An antibody against this bacterial MORN repeat protein faces a mixed surface: exposed aromatic rings lie among lysines, arginines and a few glutamates. The problem is to cover the rings while leaving each nearby charge with a partner or with water.

Target sequence: MPKPEPYTEYHKDGSVWAKGQKLDGVATGYWEWFRKDGTIMRSGTFENGEQVGEWTTYDKAGKVYKVTRMKRYKADRG

Starting antibody Fv: VH: EVQLVESGGGLVQPGRSLRLSCAASGFTFKRSDMNWVRQAPGKGLEWVSGISPGSDQISYADSVQGRFTISRDNGKNSLYLQMNSLRAEDTALYFCAKAVYAISGSYYMDVWGQGTMVTVSS VL: QSELTQPRSVSGSPGQSVTISCTGSSSIDEDDLVVHWYQQHPGKAPKLLISGRNNRASGVPDRFSGSKSGNTASLTISGLQAEDEADYYCQSYNMGPDKYVFGTGTDVTVL

Predicted complex (target, then binder):
Amino acid sequence: MPKPEPYTEYHKDGSVWAKGQKLDGVATGYWEWFRKDGTIMRSGTFENGEQVGEWTTYDKAGKVYKVTRMKRYKADRG
Amino acid sequence: EVQLVESGGGLVQPGRSLRLSCAASGFTFKRSDMNWVRQAPGKGLEWVSGISPGSDQISYADSVQGRFTISRDNGKNSLYLQMNSLRAEDTALYFCAKAVYAISGSYYMDVWGQGTMVTVSS
Amino acid sequence: QSELTQPRSVSGSPGQSVTISCTGSSSIDEDDLVVHWYQQHPGKAPKLLISGRNNRASGVPDRFSGSKSGNTASLTISGLQAEDEADYYCQSYNMGPDKYVFGTGTDVTVL
Repeated sequence: MPKPEPYTEYHKDGSVWAKGQKLDGVATGYWEWFRKDGTIMRSGTFENGEQVGEWTTYDKAGKVYKVTRMKRYKADRG
Repeated sequence: EVQLVESGGGLVQPGRSLRLSCAASGFTFKRSDMNWVRQAPGKGLEWVSGISPGSDQISYADSVQGRFTISRDNGKNSLYLQMNSLRAEDTALYFCAKAVYAISGSYYMDVWGQGTMVTVSS
Repeated sequence: QSELTQPRSVSGSPGQSVTISCTGSSSIDEDDLVVHWYQQHPGKAPKLLISGRNNRASGVPDRFSGSKSGNTASLTISGLQAEDEADYYCQSYNMGPDKYVFGTGTDVTVL
């Protein structure tokens, strides 16, 4: 029943540096990071504090520079 | 206890090859980004190579590109560095290191091994 | 060539504060620069001191602190103690090429 709580962190000048959400203090869901001028630097998803899915790096113009796929592994089958 | 234990170092002649190994224990190796970092005697730290958990993102320092190959075996909790065409400037203590992605949007290395010494000399 | 420049050495007396700078090249966007700090005693492996903004690693005393202004990160050691005599490295990660960069290293001497 607890829902993730929004979380925002700021650059020294008050502009948004990072935003996303935490569940019980642990990063979860979709997150974005920003430069002081508001252009996006990086985005991606956490699941229980671990990077999952596709993570995107953006250049200074806000265009996609690279996409990194974070693989989740099944439990070791022995 | 989290451990990284390197092995495979030694004295070799220029132009020869060595294969380094790093045995991991105490953490989920298959979910971790792993790296090799070296330190020449009396010198600073130099990153050598990194590999993602699924081996789908691999990178090398310019100084070793084309000569070194990083690999991993997640079933054996092991990281490897195949070093070909060795040169005198490759002489260094080679560390295995586990990386973590910080909420700050950057990777850092939270666990280091003790290193294995590679000496390239005639 | 390293893109992160540190002073070769700094020194201080016990109880004083020392500050180690780590300056990125002018080509690095300061908003992209995130710096981590490591301590290395002679003959030992490096160990993490501070990750990112000012997140001290487990067991690291609060006399170690990090900050950043523009393209320069700083590690401050307040209340300097004999065991702080070591080499210190900053490190960043270049997201574009997926490469790690270590700073040039700083030898801290306790007088």

All structures and binding effects here are predicted by computation, and none is an experimental result. Numbering is sequential along each chain. Binder residues carry VH or VL, and all others belong to the target. Each step edits the running best and is compared with it.

## Step 1

VH Y101, in CDR-H3, rests against target R42, F46, Q51 and W55, while VL D32, in CDR-L1, forms a salt bridge with R35. Does VH Y101→F/VL D32→E weaken or strengthen binding?

Prediction: It strengthens binding and becomes the running best. The phenylalanine trades R42 for W33, and the glutamate keeps the salt bridge while reaching M41. Either ring packing or the longer acid could be responsible.

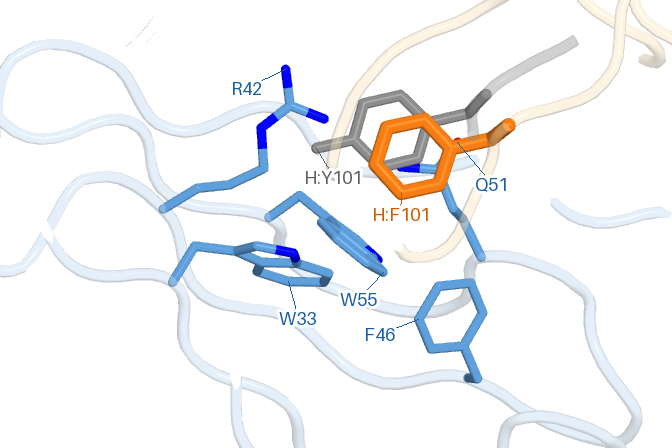
VH Y101→F among target W33, R42, F46, Q51 and W55, with the old side chain gray, the new one orange and the target blue. Each close-up shows one of several predicted models, with close polar atoms joined by dashes; the discussion ignores those that don't recur across predictions.

## Step 2

VH K30 touches target Y73 and pairs with D76, VH F101 meets W33, F46, Q51 and W55, and the VL G96 backbone hydrogen-bonds to K66. Should VH K30→W/VH F101→Y/VL G96→Y be avoided?

Prediction: Not necessarily; it is about neutral, and the running best stands. VH W30 lies against R72, VH Y101 adds R42, and VL Y96 touches Y65 and hydrogen-bonds to R35. Losses elsewhere, including VL D29's salt bridge to R35, may offset these gains.

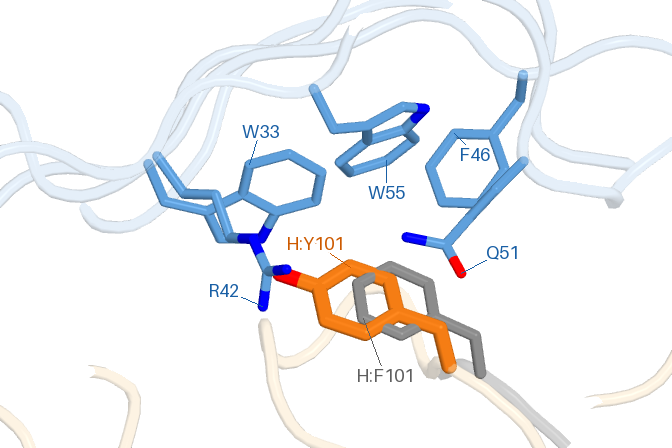
VH F101→Y beside target W33, R42, F46, Q51 and W55.

## Step 3

VH D56, in CDR-H2, touches target K71 and hydrogen-bonds to its backbone. VL E32 pairs with R35 and touches M41. What happens to binding with VH D56→Y/VL E32→W?

Prediction: Binding probably deteriorates, so neither edit is kept. No reliable pose emerges, but replacing two acids with bulky rings plausibly sacrifices attraction to these basic loops.

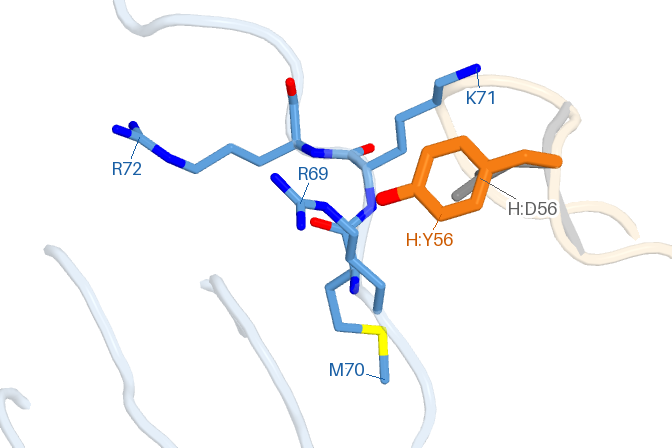
VH D56→Y laid onto the earlier pose, near target R69, M70, K71 and R72.

## Step 4

VH F101 sits among target W33, F46, Q51 and W55, and VL G96, in CDR-L3, bonds through its backbone to K66. Is VH F101→A/VL G96→W affinity-enhancing, affinity-reducing or neutral?

Prediction: Strongly affinity-reducing, and the pair is dropped. The variant cannot be placed with confidence. Alanine may leave the aromatic patch uncovered, tryptophan may crowd its loop, or both.

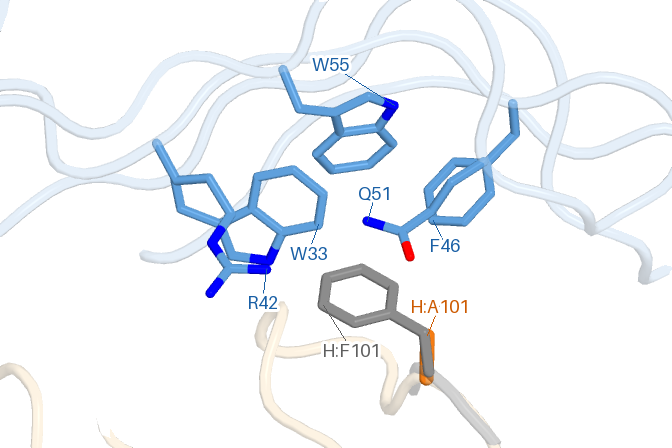
VH F101→A laid onto the earlier pose, with target W33, R42, F46, Q51 and W55.

## Step 5

VH I103 touches target Y7 and W31, and its backbone bonds to W33. VH F101 still covers the aromatic patch, and VL G96 still bonds to K66. Does VH F101→Y/VH I103→T/VL G96→Y strengthen or weaken the complex?

Prediction: It strengthens the complex, and all three edits carry forward. VH Y101 regains R42, while VH T103 trades Y7 for F46 and keeps the backbone bond. VL Y96 lies against T57, Y58 and Y65, hydrogen-bonding to R35 and the Y58 backbone. Both tyrosines also appear in the neutral step 2, so either the smaller, polar threonine helps here or VH W30 masks a benefit there.

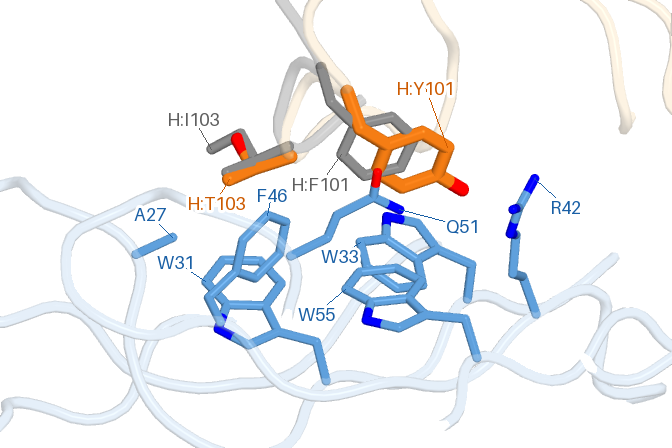
VH F101→Y/VH I103→T with target A27, W31, W33, R42, F46, Q51 and W55.

## Step 6

VH Y101 contacts target W33, R42, F46, Q51 and W55, and VL V34, in CDR-L1, touches W17. Does VH Y101→F/VL V34→I weaken or strengthen binding?

Prediction: Neither; binding is about steady, and the running best stays. Phenylalanine keeps every partner except R42, and isoleucine still meets W17. The ring at VH 101 seems to matter more than its hydroxyl.

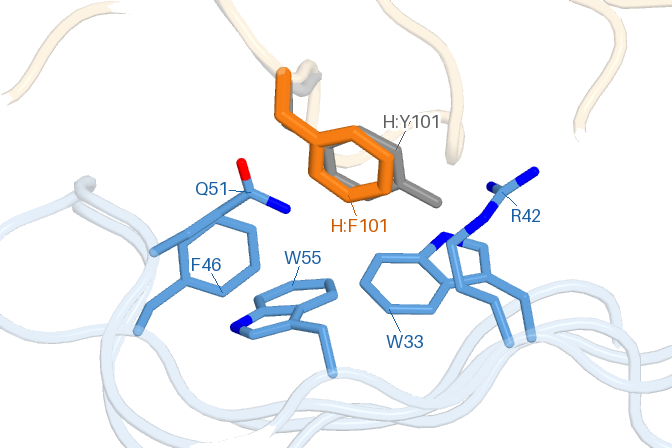
VH Y101→F against target W33, R42, F46, Q51 and W55.

## Step 7

The VH S104 backbone, in CDR-H3, bonds to target W17. VL Y96 touches T57, Y58 and Y65 and bonds to R35 and the Y58 backbone. Should VH S104→L/VL Y96→W be avoided?

Prediction: Yes, binding drops sharply, and the edits are discarded. Without a dependable pose, the cause is uncertain. Both replacements add bulk, and tryptophan lacks the hydroxyl that lets tyrosine accept a hydrogen bond from arginine.

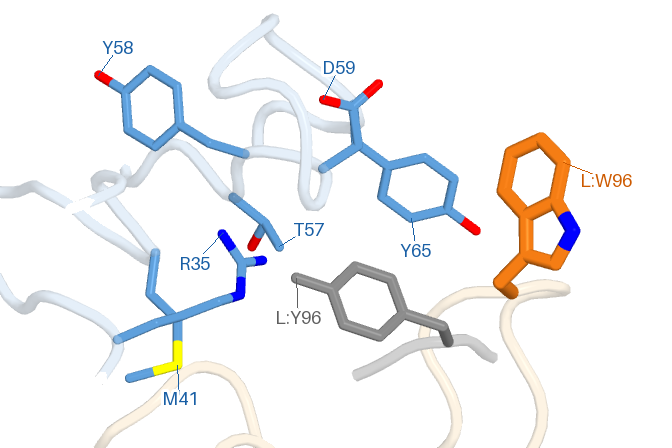
VL Y96→W near target R35, M41, T57, Y58, D59 and Y65.

## Step 8

VH Q57, in CDR-H2, grazes target K66 and T68. VL D31 touches R35 and holds K36 through a salt bridge and a bond to its backbone. What happens to binding with VH Q57→Y/VL D31→W?

Prediction: Binding probably deteriorates, leaving the running best unchanged. The tyrosine settles against K66 and T68, but the tryptophan meets only M41, which VL E32 no longer touches. The added packing apparently fails to repay the lost grip on K36.

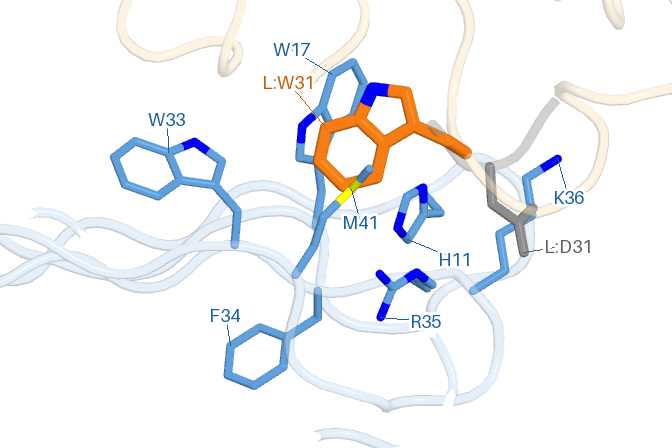
VL D31→W with target residues including R35, K36 and M41.

## Step 9

VH Q57 skims target K66 and T68, VH Y101 covers the patch around F46 and W55, and VH S104 bonds to W17. Is VH Q57→H/VH Y101→K/VH S104→G affinity-enhancing, affinity-reducing or neutral?

Prediction: Strongly affinity-reducing, so none is kept. The pose is uncertain, but lysine would remove a ring and bring positive charge near R42, while glycine could loosen CDR-H3.

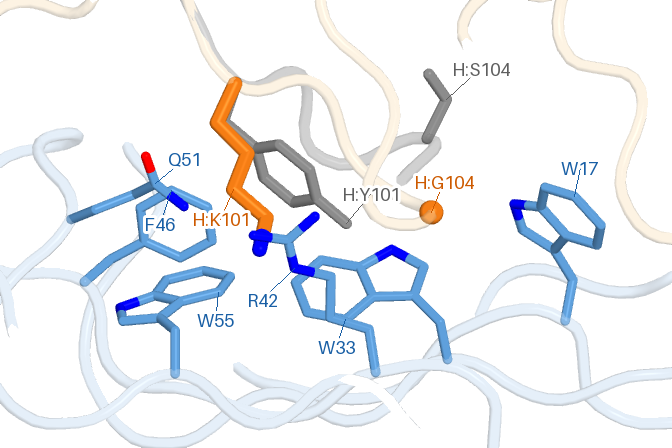
VH Y101→K/VH S104→G laid onto the earlier pose, with target W17, W33, R42, F46, Q51 and W55.

## Step 10

VH Y107, in CDR-H3, touches and hydrogen-bonds to target Q51. VL R53, in CDR-L2, pairs with E9 and bonds to the Y10 backbone. Does VH Y107→N/VL R53→Y strengthen or weaken the complex?

Prediction: It greatly weakens the complex and is set aside. No trustworthy pose is available. Asparagine may be too short to reach Q51, and tyrosine cannot replace the positive charge facing E9.

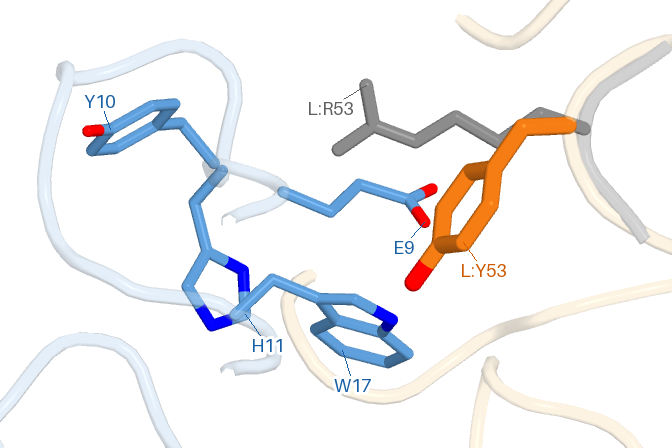
VL R53→Y laid onto the earlier pose, near target E9, Y10, H11 and W17.

## Step 11

VL P97, in CDR-L3, only brushes target Y65. Does VL P97→T weaken or strengthen binding?

Prediction: It greatly strengthens binding and becomes the running best. Threonine makes no lasting target contact itself. However, the backbones of VL M95 and VL Y96 now bond to K66, and VL M95 reaches M41, although VL Y96 loses its bond to Y58. Proline restricts backbone geometry, so removing it probably lets its neighbours align better with the target strand.

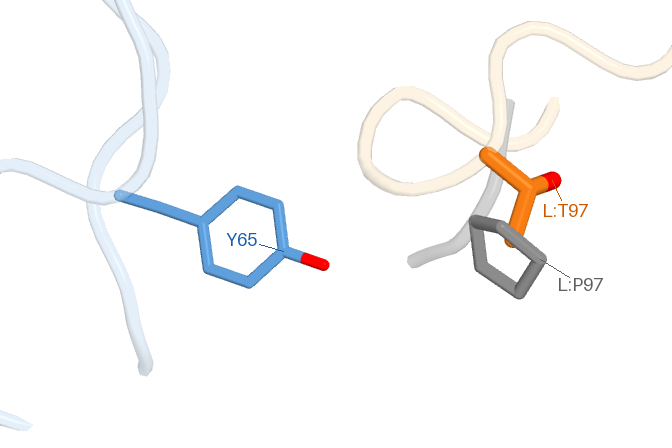
VL P97→T beside target Y65.

## Step 12

VH Y101 contacts target W33, R42, F46, Q51 and W55. VL E32 pairs with R35 and K60 and touches M41. Should VH Y101→N/VL E32→Y be avoided?

Prediction: Yes, binding falls steeply, and the running best stands. Asparagine retains only Q51. The new tyrosine touches M41 and bonds to the M41 and Y58 backbones, but forms no salt bridge. Lost aromatic packing and lost charge pairing may both contribute.

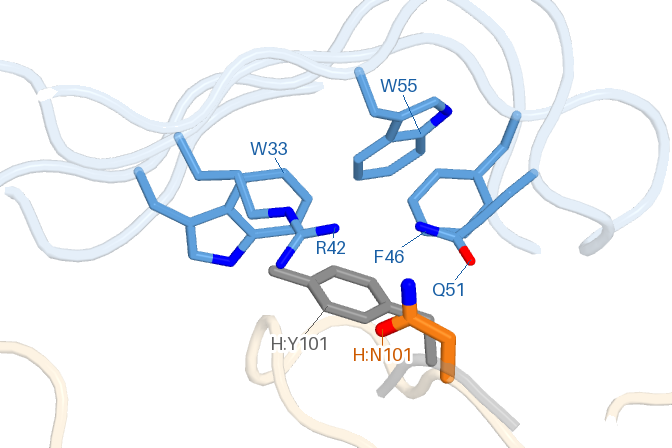
VH Y101→N among target W33, R42, F46, Q51 and W55.

## Step 13

VH D33, in CDR-H1, lightly touches target Q51, and VH A102, in CDR-H3, has no persistent partner. What happens to binding with VH D33→A/VH A102→G?

Prediction: Binding probably improves, and both edits carry forward. The alanine makes no stable contact, and the glycine merely grazes target W33, so direct contacts explain little. Trimming these side chains may let the loops settle differently, consistent with a new hydrogen bond from VL Y93 to R42.

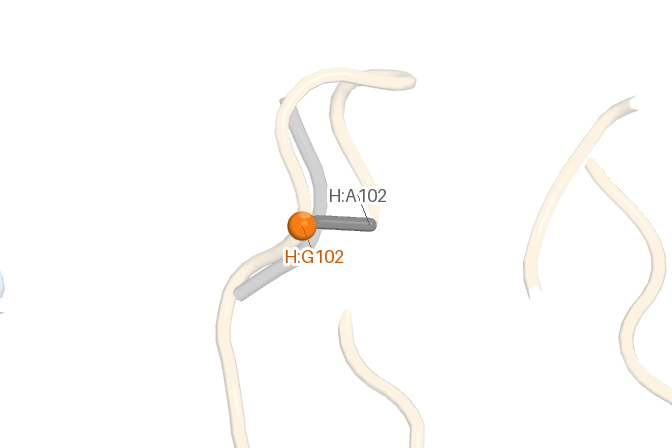
VH A102→G, with no target residue close enough to draw.

## Step 14

VH G102 grazes target W33, VH T103 touches W31 and bonds to W33, and VH S104 bonds to W17. Is VH G102→W/VH T103→V/VH S104→W affinity-enhancing, affinity-reducing or neutral?

Prediction: Strongly affinity-reducing, and the edits are dropped. Both tryptophans reach W17, VH W104 also meets Y7 and E9, and valine adds F46. Yet the backbone bond to W17 disappears, as does the packing of VH Y101 on R42 and VH Y107 on Q51. The extra bulk probably disturbs the fit of CDR-H3.

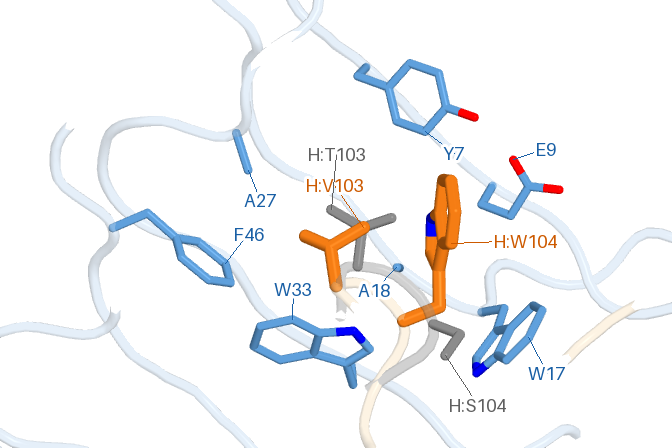
VH T103→V/VH S104→W with target residues including Y7, E9, W17, W33 and F46.

## Step 15

Target W17 has a hydrogen bond with the VH S104 backbone and rests against VL V34. Does VH S104→N/VL V34→I strengthen or weaken the complex?

Prediction: It does neither appreciably, so the running best remains. Asparagine only skims W17 and W33, while isoleucine preserves the packing on W17. That backbone bond may be dispensable, or gains elsewhere, such as VL D31 touching R35, may compensate.

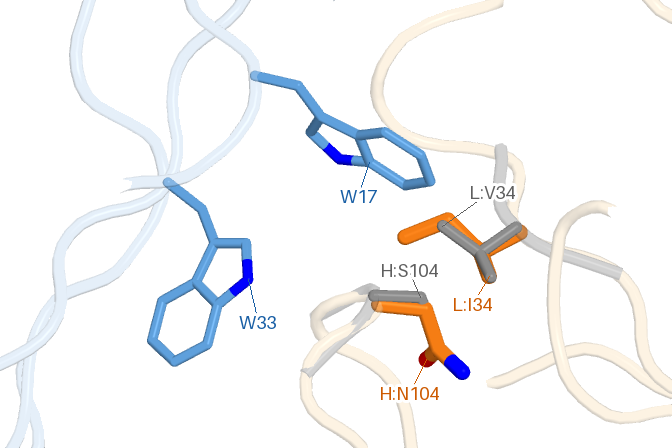
VH S104→N/VL V34→I beside target W17 and W33.

## Step 16

VH Y107 lies against target Q51 and hydrogen-bonds to it. Does VH Y107→V weaken or strengthen binding?

Prediction: It weakens binding and is not kept. Valine makes no sustained contact, and VH Q57 loses a hydrogen bond to T68. This lone edit suggests that tyrosine's reach and hydrogen bonding suit the polar Q51 better than a short hydrocarbon does.

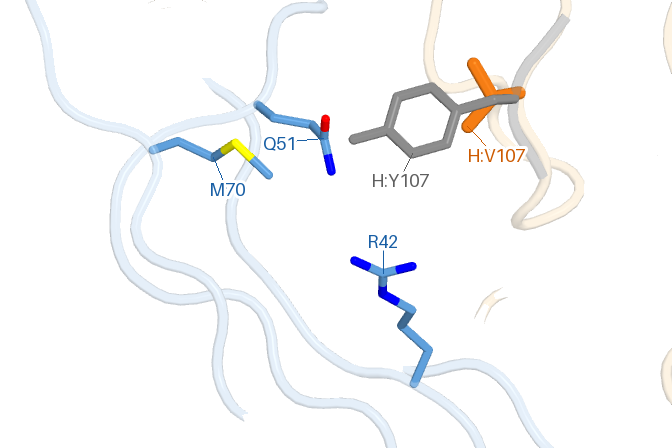
VH Y107→V near target R42, Q51 and M70.

## Step 17

VH K30, in CDR-H1, now has no regular target partner, while VL E32 lies against R35 and pairs with both R35 and K60. Should VH K30→S/VL E32→D be avoided?

Prediction: Not necessarily; it is about neutral, and the running best is retained. Serine touches Y73 and bonds to D76, and aspartate keeps both salt bridges, though VL Y93 loses its bond to R42. Charge appears more important than length at VL 32.

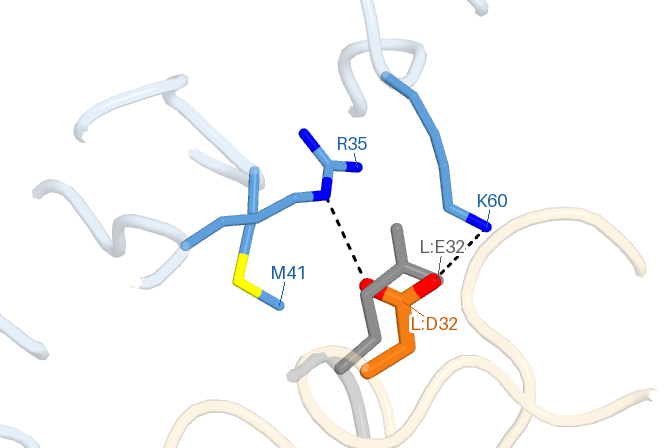
VL E32→D with target R35, M41 and K60.

## What the predictions favor

The overall best design comes from step 13 and is predicted to bind far better than the start, with a confidently modelled interface. It carries VH D33→A/VH A102→G/VH I103→T and VL D32→E/VL G96→Y/VL P97→T.

Final sequence: VH: EVQLVESGGGLVQPGRSLRLSCAASGFTFKRSAMNWVRQAPGKGLEWVSGISPGSDQISYADSVQGRFTISRDNGKNSLYLQMNSLRAEDTALYFCAKAVYGTSGSYYMDVWGQGTMVTVSS VL: QSELTQPRSVSGSPGQSVTISCTGSSSIDEDELVVHWYQQHPGKAPKLLISGRNNRASGVPDRFSGSKSGNTASLTISGLQAEDEADYYCQSYNMYTDKYVFGTGTDVTVL

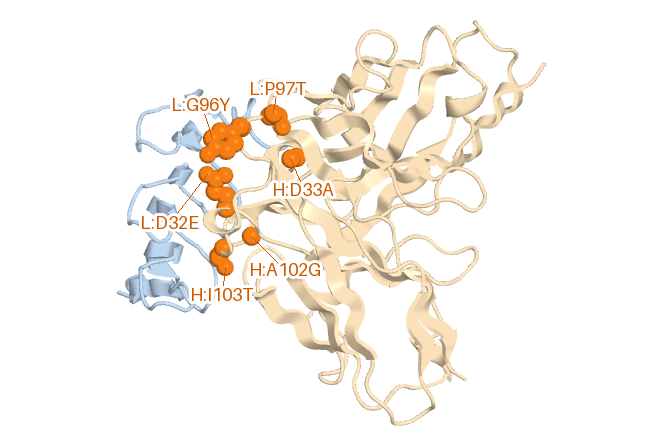
The whole final complex, with the target pale blue, the binder pale orange and side chains that differ from the start as orange spheres.

In CDR-H3, the predictions favor tyrosine or phenylalanine at VH 101 to cover target W33, F46 and W55, and tyrosine at VH 107 to meet Q51. Between them, the favored design has compact glycine, threonine and serine at VH 102 to 104, with backbone bonds to W33 and W17.

In the light chain, they favor acids at VL 29, 31 and 32 facing target R35, K36 and K60, with either aspartate or glutamate at VL 32. Tyrosine at VL 96 combines packing with a bond to R35, and threonine in place of proline at VL 97 gives the clearest single gain, probably by helping the loop's backbone meet K66.

The predictions disfavor shortening VH Y107. They also caution, on evidence from combined edits only, against a nonaromatic residue at VH 101, large hydrophobic side chains at VH 102 or 104, tryptophan at VL 96, and rings in place of the charges at VH 56 and VL 31, 32 and 53.